The target is the ribonuclease VapC from Actinomycetes: MTYLLDTNVLSETRKRNADPGVREWMSGTPLTAVHLSALTIGEVGRGITKVRTRGDGRQADVFAEWLDNVVETYADRIAPVTVDVARAWADQDLATRGSAVDQLIAATAKVHGWTVITRNTKDFEHTGVAVINPFTG

The starting binder is a nanobody, numbered sequentially along its chain: QVQLQESGGGLVQAGGSLRLSCAVSGISISSSFLYWYRQAPGKQRELVAIIFDFGGTQYADSAKGRFTISRDNTKNTVYLQMDNLKPEDTAVYYCNALLRKRRYWGQGTQVTVSS

In silico complex, binder last:
Amino acid sequence: MTYLLDTNVLSETRKRNADPGVREWMSGTPLTAVHLSALTIGEVGRGITKVRTRGDGRQADVFAEWLDNVVETYADRIAPVTVDVARAWADQDLATRGSAVDQLIAATAKVHGWTVITRNTKDFEHTGVAVINPFTG
Amino acid sequence: QVQLQESGGGLVQAGGSLRLSCAVSGISISSSFLYWYRQAPGKQRELVAIIFDFGGTQYADSAKGRFTISRDNTKNTVYLQMDNLKPEDTAVYYCNALLRKRRYWGQGTQVTVSS
């Protein structure tokens, strides 16, 4: 079984007091089964930019170092947005409720047959991908 | 000067247990991602376990359920508890820290599991 984390799940893993369900899911799941989207890296990076723009450069540096470690750790399991993904995105049901980034994450999972791990299962309705919410809170 | 020093390896019969330690000096491990890797003769080095800076863990499929990574930030030490050891676990085990885009490696400790 192979998984694709959305941005909210990845960001939760950074927290000192992360949701226990997310912690347990991560420790119970083999590292090689867990993938990230390049778009998720970008979304986290945009959040770091917002922190820096607010003038909190030290905190932004801490988050940037964490993100660098994530990229190094997941290196070969960071999925790009390919032509196949873009075509799968184009074929999605127009009733899909998520943002364009959520839609492309779903398309990525569809192309590879992966399960999306997310807090916001409603954002993935009508995408045709399997979804798990690991959060308990 | 950053140094990572593994200990706790040795010869053990199949089904046995070992606890590896990695004492770190020169950096604080509290902000590091910490790893155990292993390398069997003639094989590529493979990741065994990760403990993230805020305490989450992940394992290679071969280690899941048998190995436990942990850390003690006050002793600046990372551990690998290895239970139900198998001959295929025979390897040199290396600890590794990733901090500020630098990887720091230990010298390795030999684990040999006899049948």
């Amino acid at each position: 079984m192979t998984y694709l984390l959305d941005t909210n799940v990845l960001s939760e893993t950074r927290k000192r007091n992360a949701d226990p369900g997310v912690r347990e899911w991560m420790s119970g799941t083999p590292l090689t089964a867990v993938h990230l989207s390049a778009l998720t890296i970008g979304e986290v990076g945009r959040g770091i930019t917002k922190v820096r723009t607010r003038g909190d450069g030290r905190q932004a540096d801490v988050f940037a170092e964490w993100l660098d470690n994530v990229v190094e750790t997941y290196a070969d399991r960071i999925a790009p947005v390919t032509v196949d993904v873009a075509r799968a995105w184009a074929d999605q049901d127009l009733a899909t409720r998520g943002s364009a980034v959520d839609q492309l994450i779903a398309a990525t999972a569809k192309v590879h047959g992966w399960t999306v791990i997310t807090r916001n299962t409603k954002d993935f309705e009508h995408t045709g991908v399997a979804v798990i919410n690991p959060f308990t809170g | 000067q950053v140094q990572l020093q593994e200990s706790g390896g040795g010869l053990v019969q199949a089904g046995g247990s070992l606890r590896l330690s990695c004492a770190v000096s020169g950096i604080s491990i509290s902000s590091s991602f910490l790893y155990w890797y292993r390398q069997a003769p003639g094989k590529q080095r493979e990741l065994v376990a990760i403990i993230f800076d805020f305490g989450g863990t992940q394992y290679a499929d071969s280690a899941k359920g048998r190995f436990t990574i942990s850390r003690d930030n006050t002793k600046n030490t990372v551990y690998l508890q290895m239970d139900n050891l198998k001959p295929e676990d025979t390897a040199v085990y290396y600890c590794n820290a990733l901090l500020r885009k630098r990887r720091y490696w230990g010298q390795g400790t030999q684990v040999t599991v006899s049948s």

Every structure and binding outcome here is a prediction from modeled complexes, and none has been measured.

For this binder, Arg100Tyr + Arg103Tyr is predicted to hinder binding severely. In the starting design, which is the initial baseline, both CDR3 arginines face acidic residues on a target helix. Arg100 rests against Glu65 and hydrogen-bonds to it through the backbone, while Arg103 forms a salt bridge with Glu72. The mutant yields no reliable complex, plausibly because tyrosines cannot supply the positive charge that suits this surface. The baseline stays.

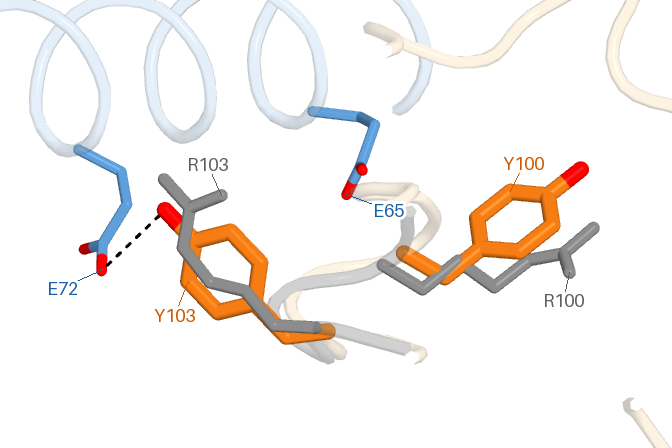
Arg100Tyr + Arg103Tyr beside target Glu65 and Glu72, with old side chains in gray, new ones in orange and target residues in blue. Each close-up shows one of several predicted models, with close polar atoms joined by dashes; the text goes by what most predictions agree on, which may be fewer bonds.

What happens to predicted binding with Phe33Trp + Thr57Leu is that it falls sharply. In the baseline, CDR1 Phe33 sits against the target's Trp66, Asn69 and Val70, and CDR2 Thr57 makes a backbone-to-backbone hydrogen bond with the target's Ser27. Both replacements are bulkier and might crowd the interface, but with no trustworthy pose to inspect, neither can be singled out. Both are dropped.

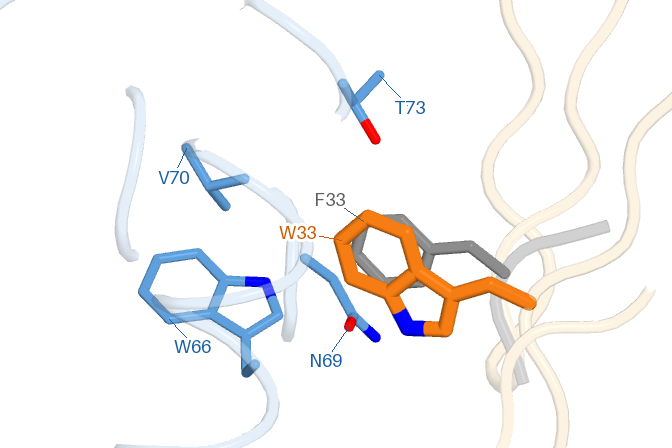
Phe33Trp near target Trp66, Asn69, Val70 and Thr73.

Consider Lys101Arg + Arg103His. Relative to the baseline, predicted affinity is neither appreciably raised nor lowered. In CDR3, Lys101 simply lies against the target's Asp68, whereas Arg101 adds a salt bridge to it. His103, shorter than arginine and mostly uncharged, gives up the bridge to the target's Glu72 and only grazes that residue. Elsewhere, binder Thr57 gains a hydrogen bond to target Ser27, and binder Arg100 loses its bond to target Glu65. The gains and losses appear to cancel, and the baseline is kept.

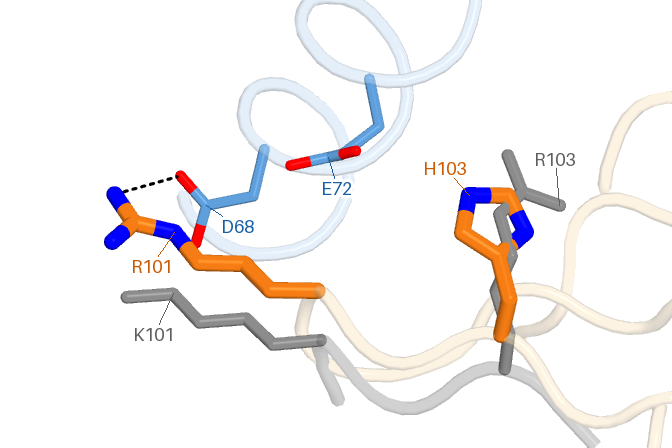
Lys101Arg + Arg103His with target Asp68 and Glu72.

Computed for Phe54Trp + Leu99Ser: weaker binding to the target. CDR2 Phe54 normally lies along the target's Arg14, Lys15 and Arg16, with its backbone hydrogen-bonded to Arg23, while CDR3 Leu99 only brushes the target's Glu65. The mutant has no dependable pose. The larger ring may fit poorly, or serine may support CDR3 less well than leucine, and the pair cannot separate these possibilities. Neither mutation is kept.

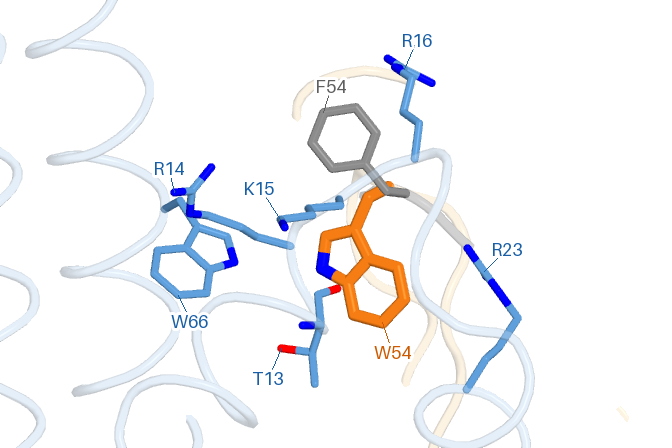
Phe54Trp among target Thr13, Arg14, Lys15, Arg16, Arg23 and Trp66.

The binder is altered by Phe33Glu + Phe54Tyr. Its predicted grip on the target is thereby greatly loosened, and no convincing complex emerges. Tyrosine adds just a hydroxyl to the binder's ring at 54. Glutamate at 33 is the more drastic change, putting a negative charge where a ring met the target's hydrophobic Trp66 and Val70. That makes it the likelier cause, although it is not tested alone. The baseline stands.

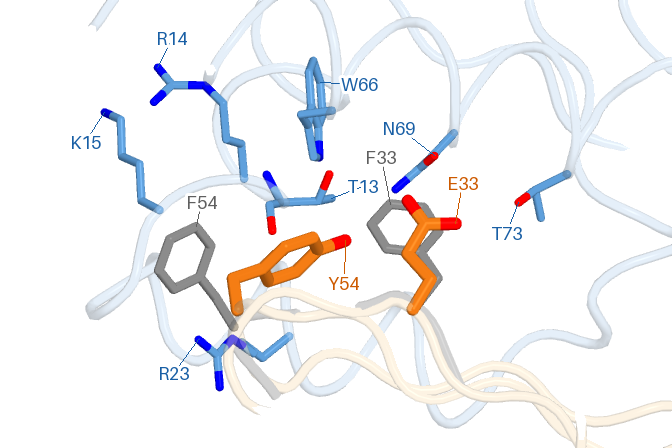
Phe33Glu + Phe54Tyr laid onto the baseline pose, near target Arg14, Lys15, Arg23, Trp66 and Asn69.

With Leu99Ile + Arg103Ile, predicted binding comes out far weaker than for the baseline, and the binder cannot be placed with confidence. Isoleucine at 103 cannot reproduce arginine's salt bridge to the target's Glu72. Yet the His103 mutant also lacked that bridge and held level, so its loss may not be the whole story. Two beta-branched residues could also reshape CDR3, even though Leu99 itself hardly meets the target. Both are discarded.

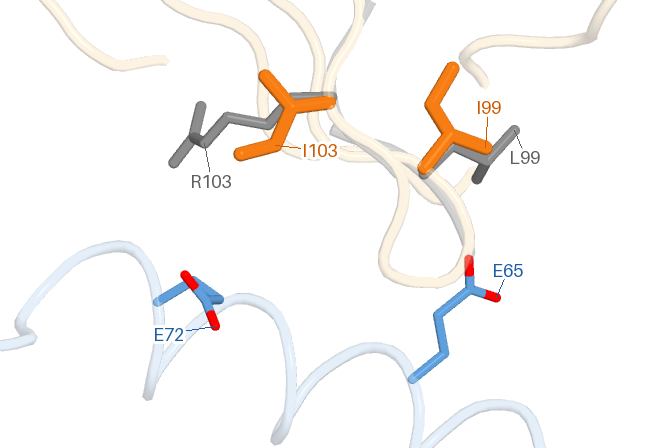
Leu99Ile + Arg103Ile beside target Glu65 and Glu72.

For this binder, Asp53Asn is predicted to help binding. In CDR2, Asp53 only skims the target's Trp66. Asn53 is similarly light in its contacts, with Trp66 and now Arg14, and binder Thr57 picks up a hydrogen bond to target Ser27. These small shifts do not clearly explain the gain. One possibility is that a neutral side chain costs less to shield from water than a carboxylate. This mutant becomes the baseline.

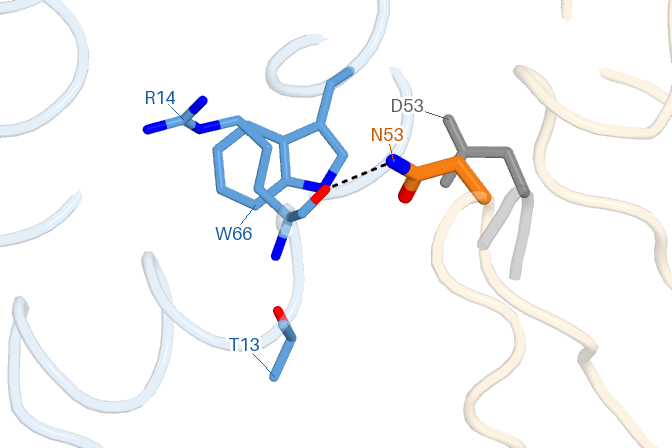
Asp53Asn near target Thr13, Arg14 and Trp66.

What happens to predicted binding with Thr57Ala + Arg103Lys is that it goes up. Ala57 loses threonine's side-chain hydrogen bond to the target's Ser27 but keeps the backbone one, which suggests that the hydroxyl is dispensable. Arg103 has only slight contact with the target's Glu72 in the current baseline, whereas Lys103 settles against it and forms a salt bridge.

Other binder residues also engage: Ser32 hydrogen-bonds to target Glu65, the Phe33 backbone bonds to target Asn69, and Phe52 packs against target Thr13. The credit cannot be divided between the two mutations, and both join the baseline.

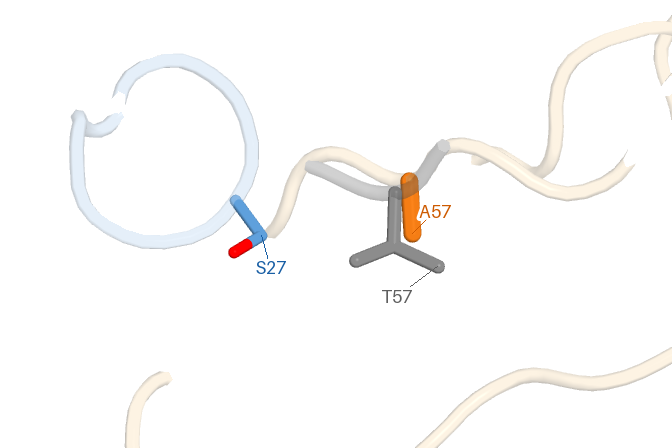
Thr57Ala beside target Ser27.

Consider Phe33Tyr + Phe52Thr. Relative to the baseline, computed affinity is lowered. Tyr33 gains a hydrogen bond to the target's Trp66, but loses the contact with Val70 and the backbone bond to Asn69. In CDR2, Phe52 covers the target's Thr13 and Met26, whereas the smaller Thr52 makes no lasting contact.

Binder Phe54 gains packing against target Arg14, but three more hydrogen bonds disappear: binder Ser32 to target Glu65, binder Asn53 to the target's Arg14 backbone, and binder Ala57 to target Ser27. One new polar contact seems poor compensation for so much lost fit, and both phenylalanines stay.

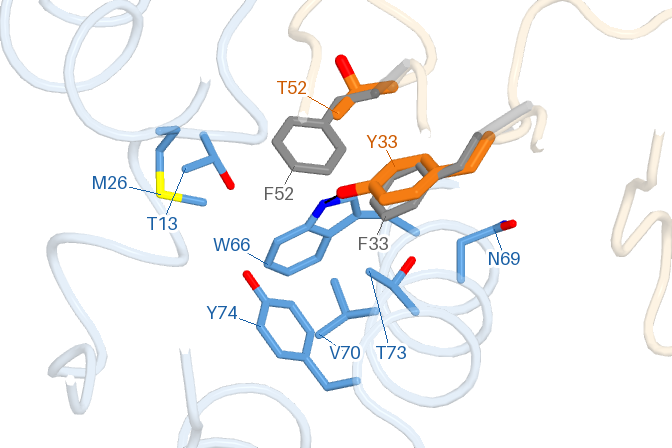
Phe33Tyr + Phe52Thr with target Thr13, Met26, Trp66, Asn69 and Val70.

Computed for Leu98Glu + Lys101Leu: much weaker binding to the target, with no credible pose. In the baseline, CDR3 Leu98 lies against the target's Asp68, Asn69 and Glu72, and Lys101 now forms a salt bridge with Asp68. The mutant brings a negative charge to this acidic patch while removing a positive one, so electrostatic repulsion is a reasonable inference. The pair is set aside.

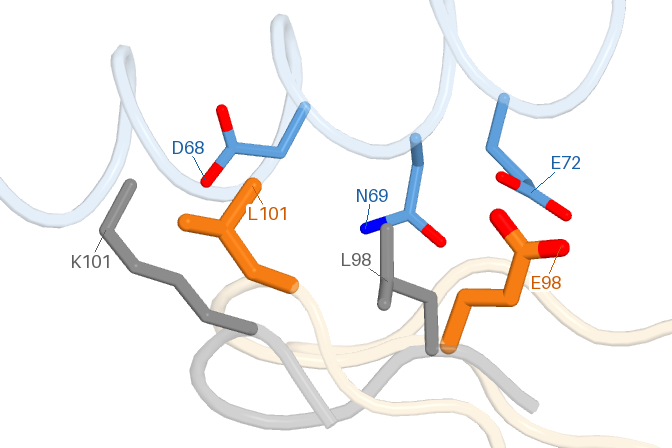
Leu98Glu + Lys101Leu laid onto the baseline pose, facing target Asp68, Asn69 and Glu72.

The binder is altered by Phe52Tyr + Tyr59Met. Its modeled grip on the target is thereby loosened. Tyr52 still meets the target's Met26 but no longer Thr13. In CDR2, Tyr59 pairs its backbone with that of the target's Leu31, while Met59 has no stable contact. Binder Leu47 also leaves target Leu31, and binder Gln58 loses its hydrogen bond to target Tyr74, although binder Phe54 gains contact with target Arg14. Methionine has the same backbone groups as tyrosine, so the losses suggest that this edge of the binder shifts. The baseline is unchanged.

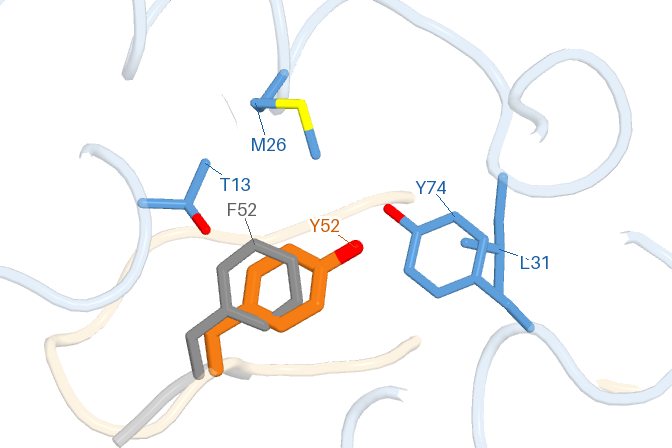
Phe52Tyr near target Thr13, Met26, Leu31 and Tyr74.

With Phe33Leu + Phe52His, predicted binding comes out much weaker than for the baseline, and no reliable complex forms. Leucine stays hydrophobic but lacks the flat ring that meets the target's Trp66, Asn69 and Val70. Histidine offers a smaller, more polar ring to the target's Thr13 and Met26. Weakening both patches together may be too costly, and neither mutation is retained.

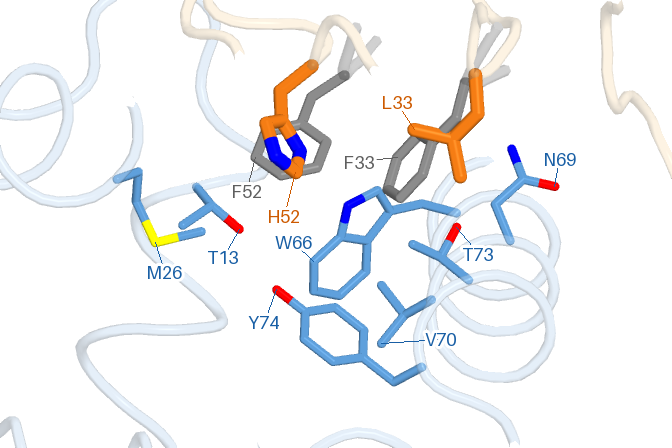
Phe33Leu + Phe52His with target Thr13, Met26, Trp66, Asn69 and Val70.

For this binder, Asn53Pro + Gly56Val is predicted to help binding greatly. In CDR2, Pro53 trades asparagine's hydrogen bond to the target's Arg14 backbone for packing against Trp66. Gly56 has only a glancing contact with the target's Arg23, whereas Val56 reaches Thr13 and Met26.

Binder Phe52 gives up target Met26, and the Phe33 backbone loses its bond to target Asn69. In return, the binder's Tyr35 hydrogen-bonds to that asparagine, and its Tyr59 and Lys64 pack against target Ser27 and Pro30, respectively. Added nonpolar contact and a stiffer loop probably contribute, though neither mutation is isolated. Both enter the baseline.

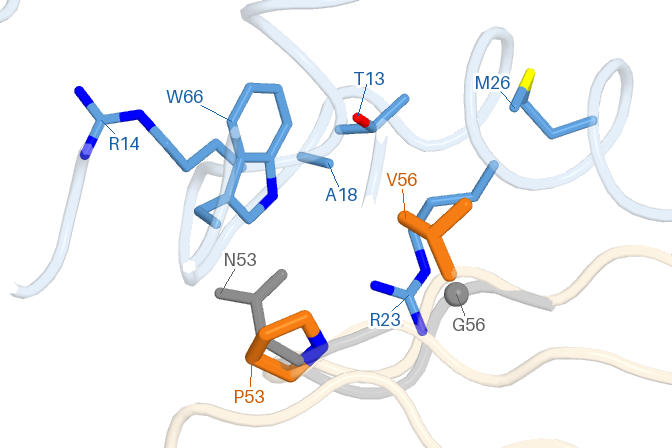
Asn53Pro + Gly56Val among target Thr13, Arg14, Arg23, Met26 and Trp66.

What happens to predicted binding with Leu98Asn is that it stays roughly put. Leucine's packing against the target's Asp68, Asn69 and Glu72 gives way to a hydrogen bond with Glu72. This polar stretch of helix apparently accepts either kind of contact from a neutral side chain. With no clear gain, Leu98 remains.

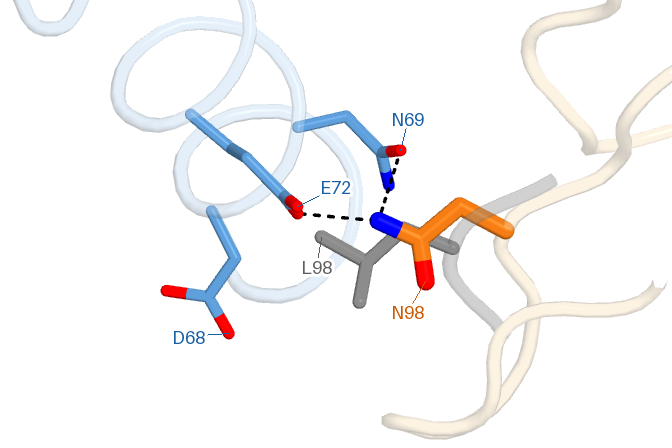
Leu98Asn facing target Asp68, Asn69 and Glu72.

Consider Phe54Pro. Relative to the baseline, predicted affinity is lowered. Proline keeps contact with the target's Lys15 and Arg16 and adds Arg14, but the backbone hydrogen bond to Arg23 disappears. Farther away, binder Lys64 loses its bond to the backbone of target Gly28. Proline directly after Pro53 may overconstrain the loop, and it lacks an aromatic face for the target's basic side chains. Phe54 is kept.

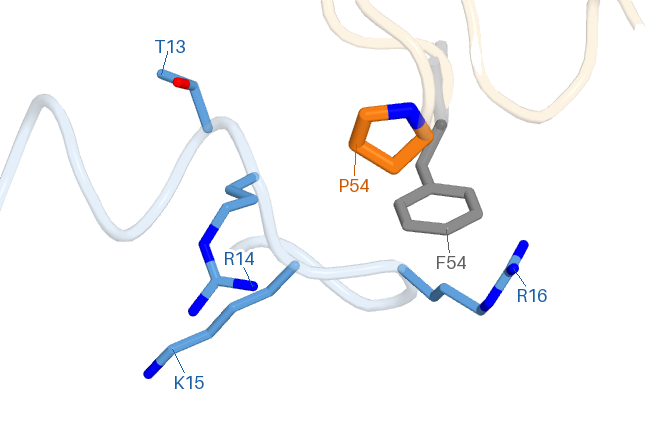
Phe54Pro beside target Thr13, Arg14, Lys15 and Arg16.

The best design overall carries Asp53Pro + Gly56Val + Thr57Ala + Arg103Lys. It has a confidently modeled interface and is predicted to bind far better than the start: QVQLQESGGGLVQAGGSLRLSCAVSGISISSSFLYWYRQAPGKQRELVAIIFPFGVAQYADSAKGRFTISRDNTKNTVYLQMDNLKPEDTAVYYCNALLRKRKYWGQGTQVTVSS

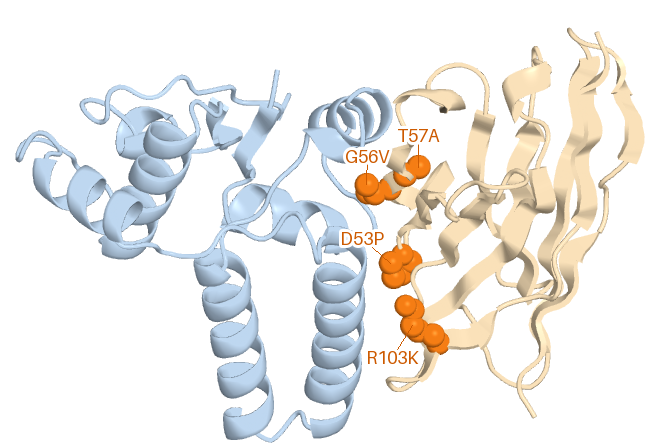
The whole final complex, with the target in pale blue, the binder in pale orange and side chains that differ from the start as orange spheres.

Against this target, the predictions favor a nonpolar CDR2, with Pro53 on the target's Trp66, Phe52 on its Thr13, Val56 on its Thr13 and Met26, and Phe54 along its Lys15 and Arg16. Alanine suffices at binder position 57, which, like Tyr59, hydrogen-bonds through its backbone. The binder's Phe33 and Tyr35 hold the target helix from Trp66 to Thr73, while its Leu47, Ile50 and Gln58 gather around target Leu31.

In CDR3, the models favor positive side chains facing the target's acidic residues: Arg100 near Glu65, Lys101 at Asp68 and Lys103 at Glu72. Binder position 98 accepts leucine or asparagine. The predictions argue against proline at 54, against making CDR3 more negative, and against replacing the phenylalanines at 33 and 52, although the last two cautions rest only on paired mutations.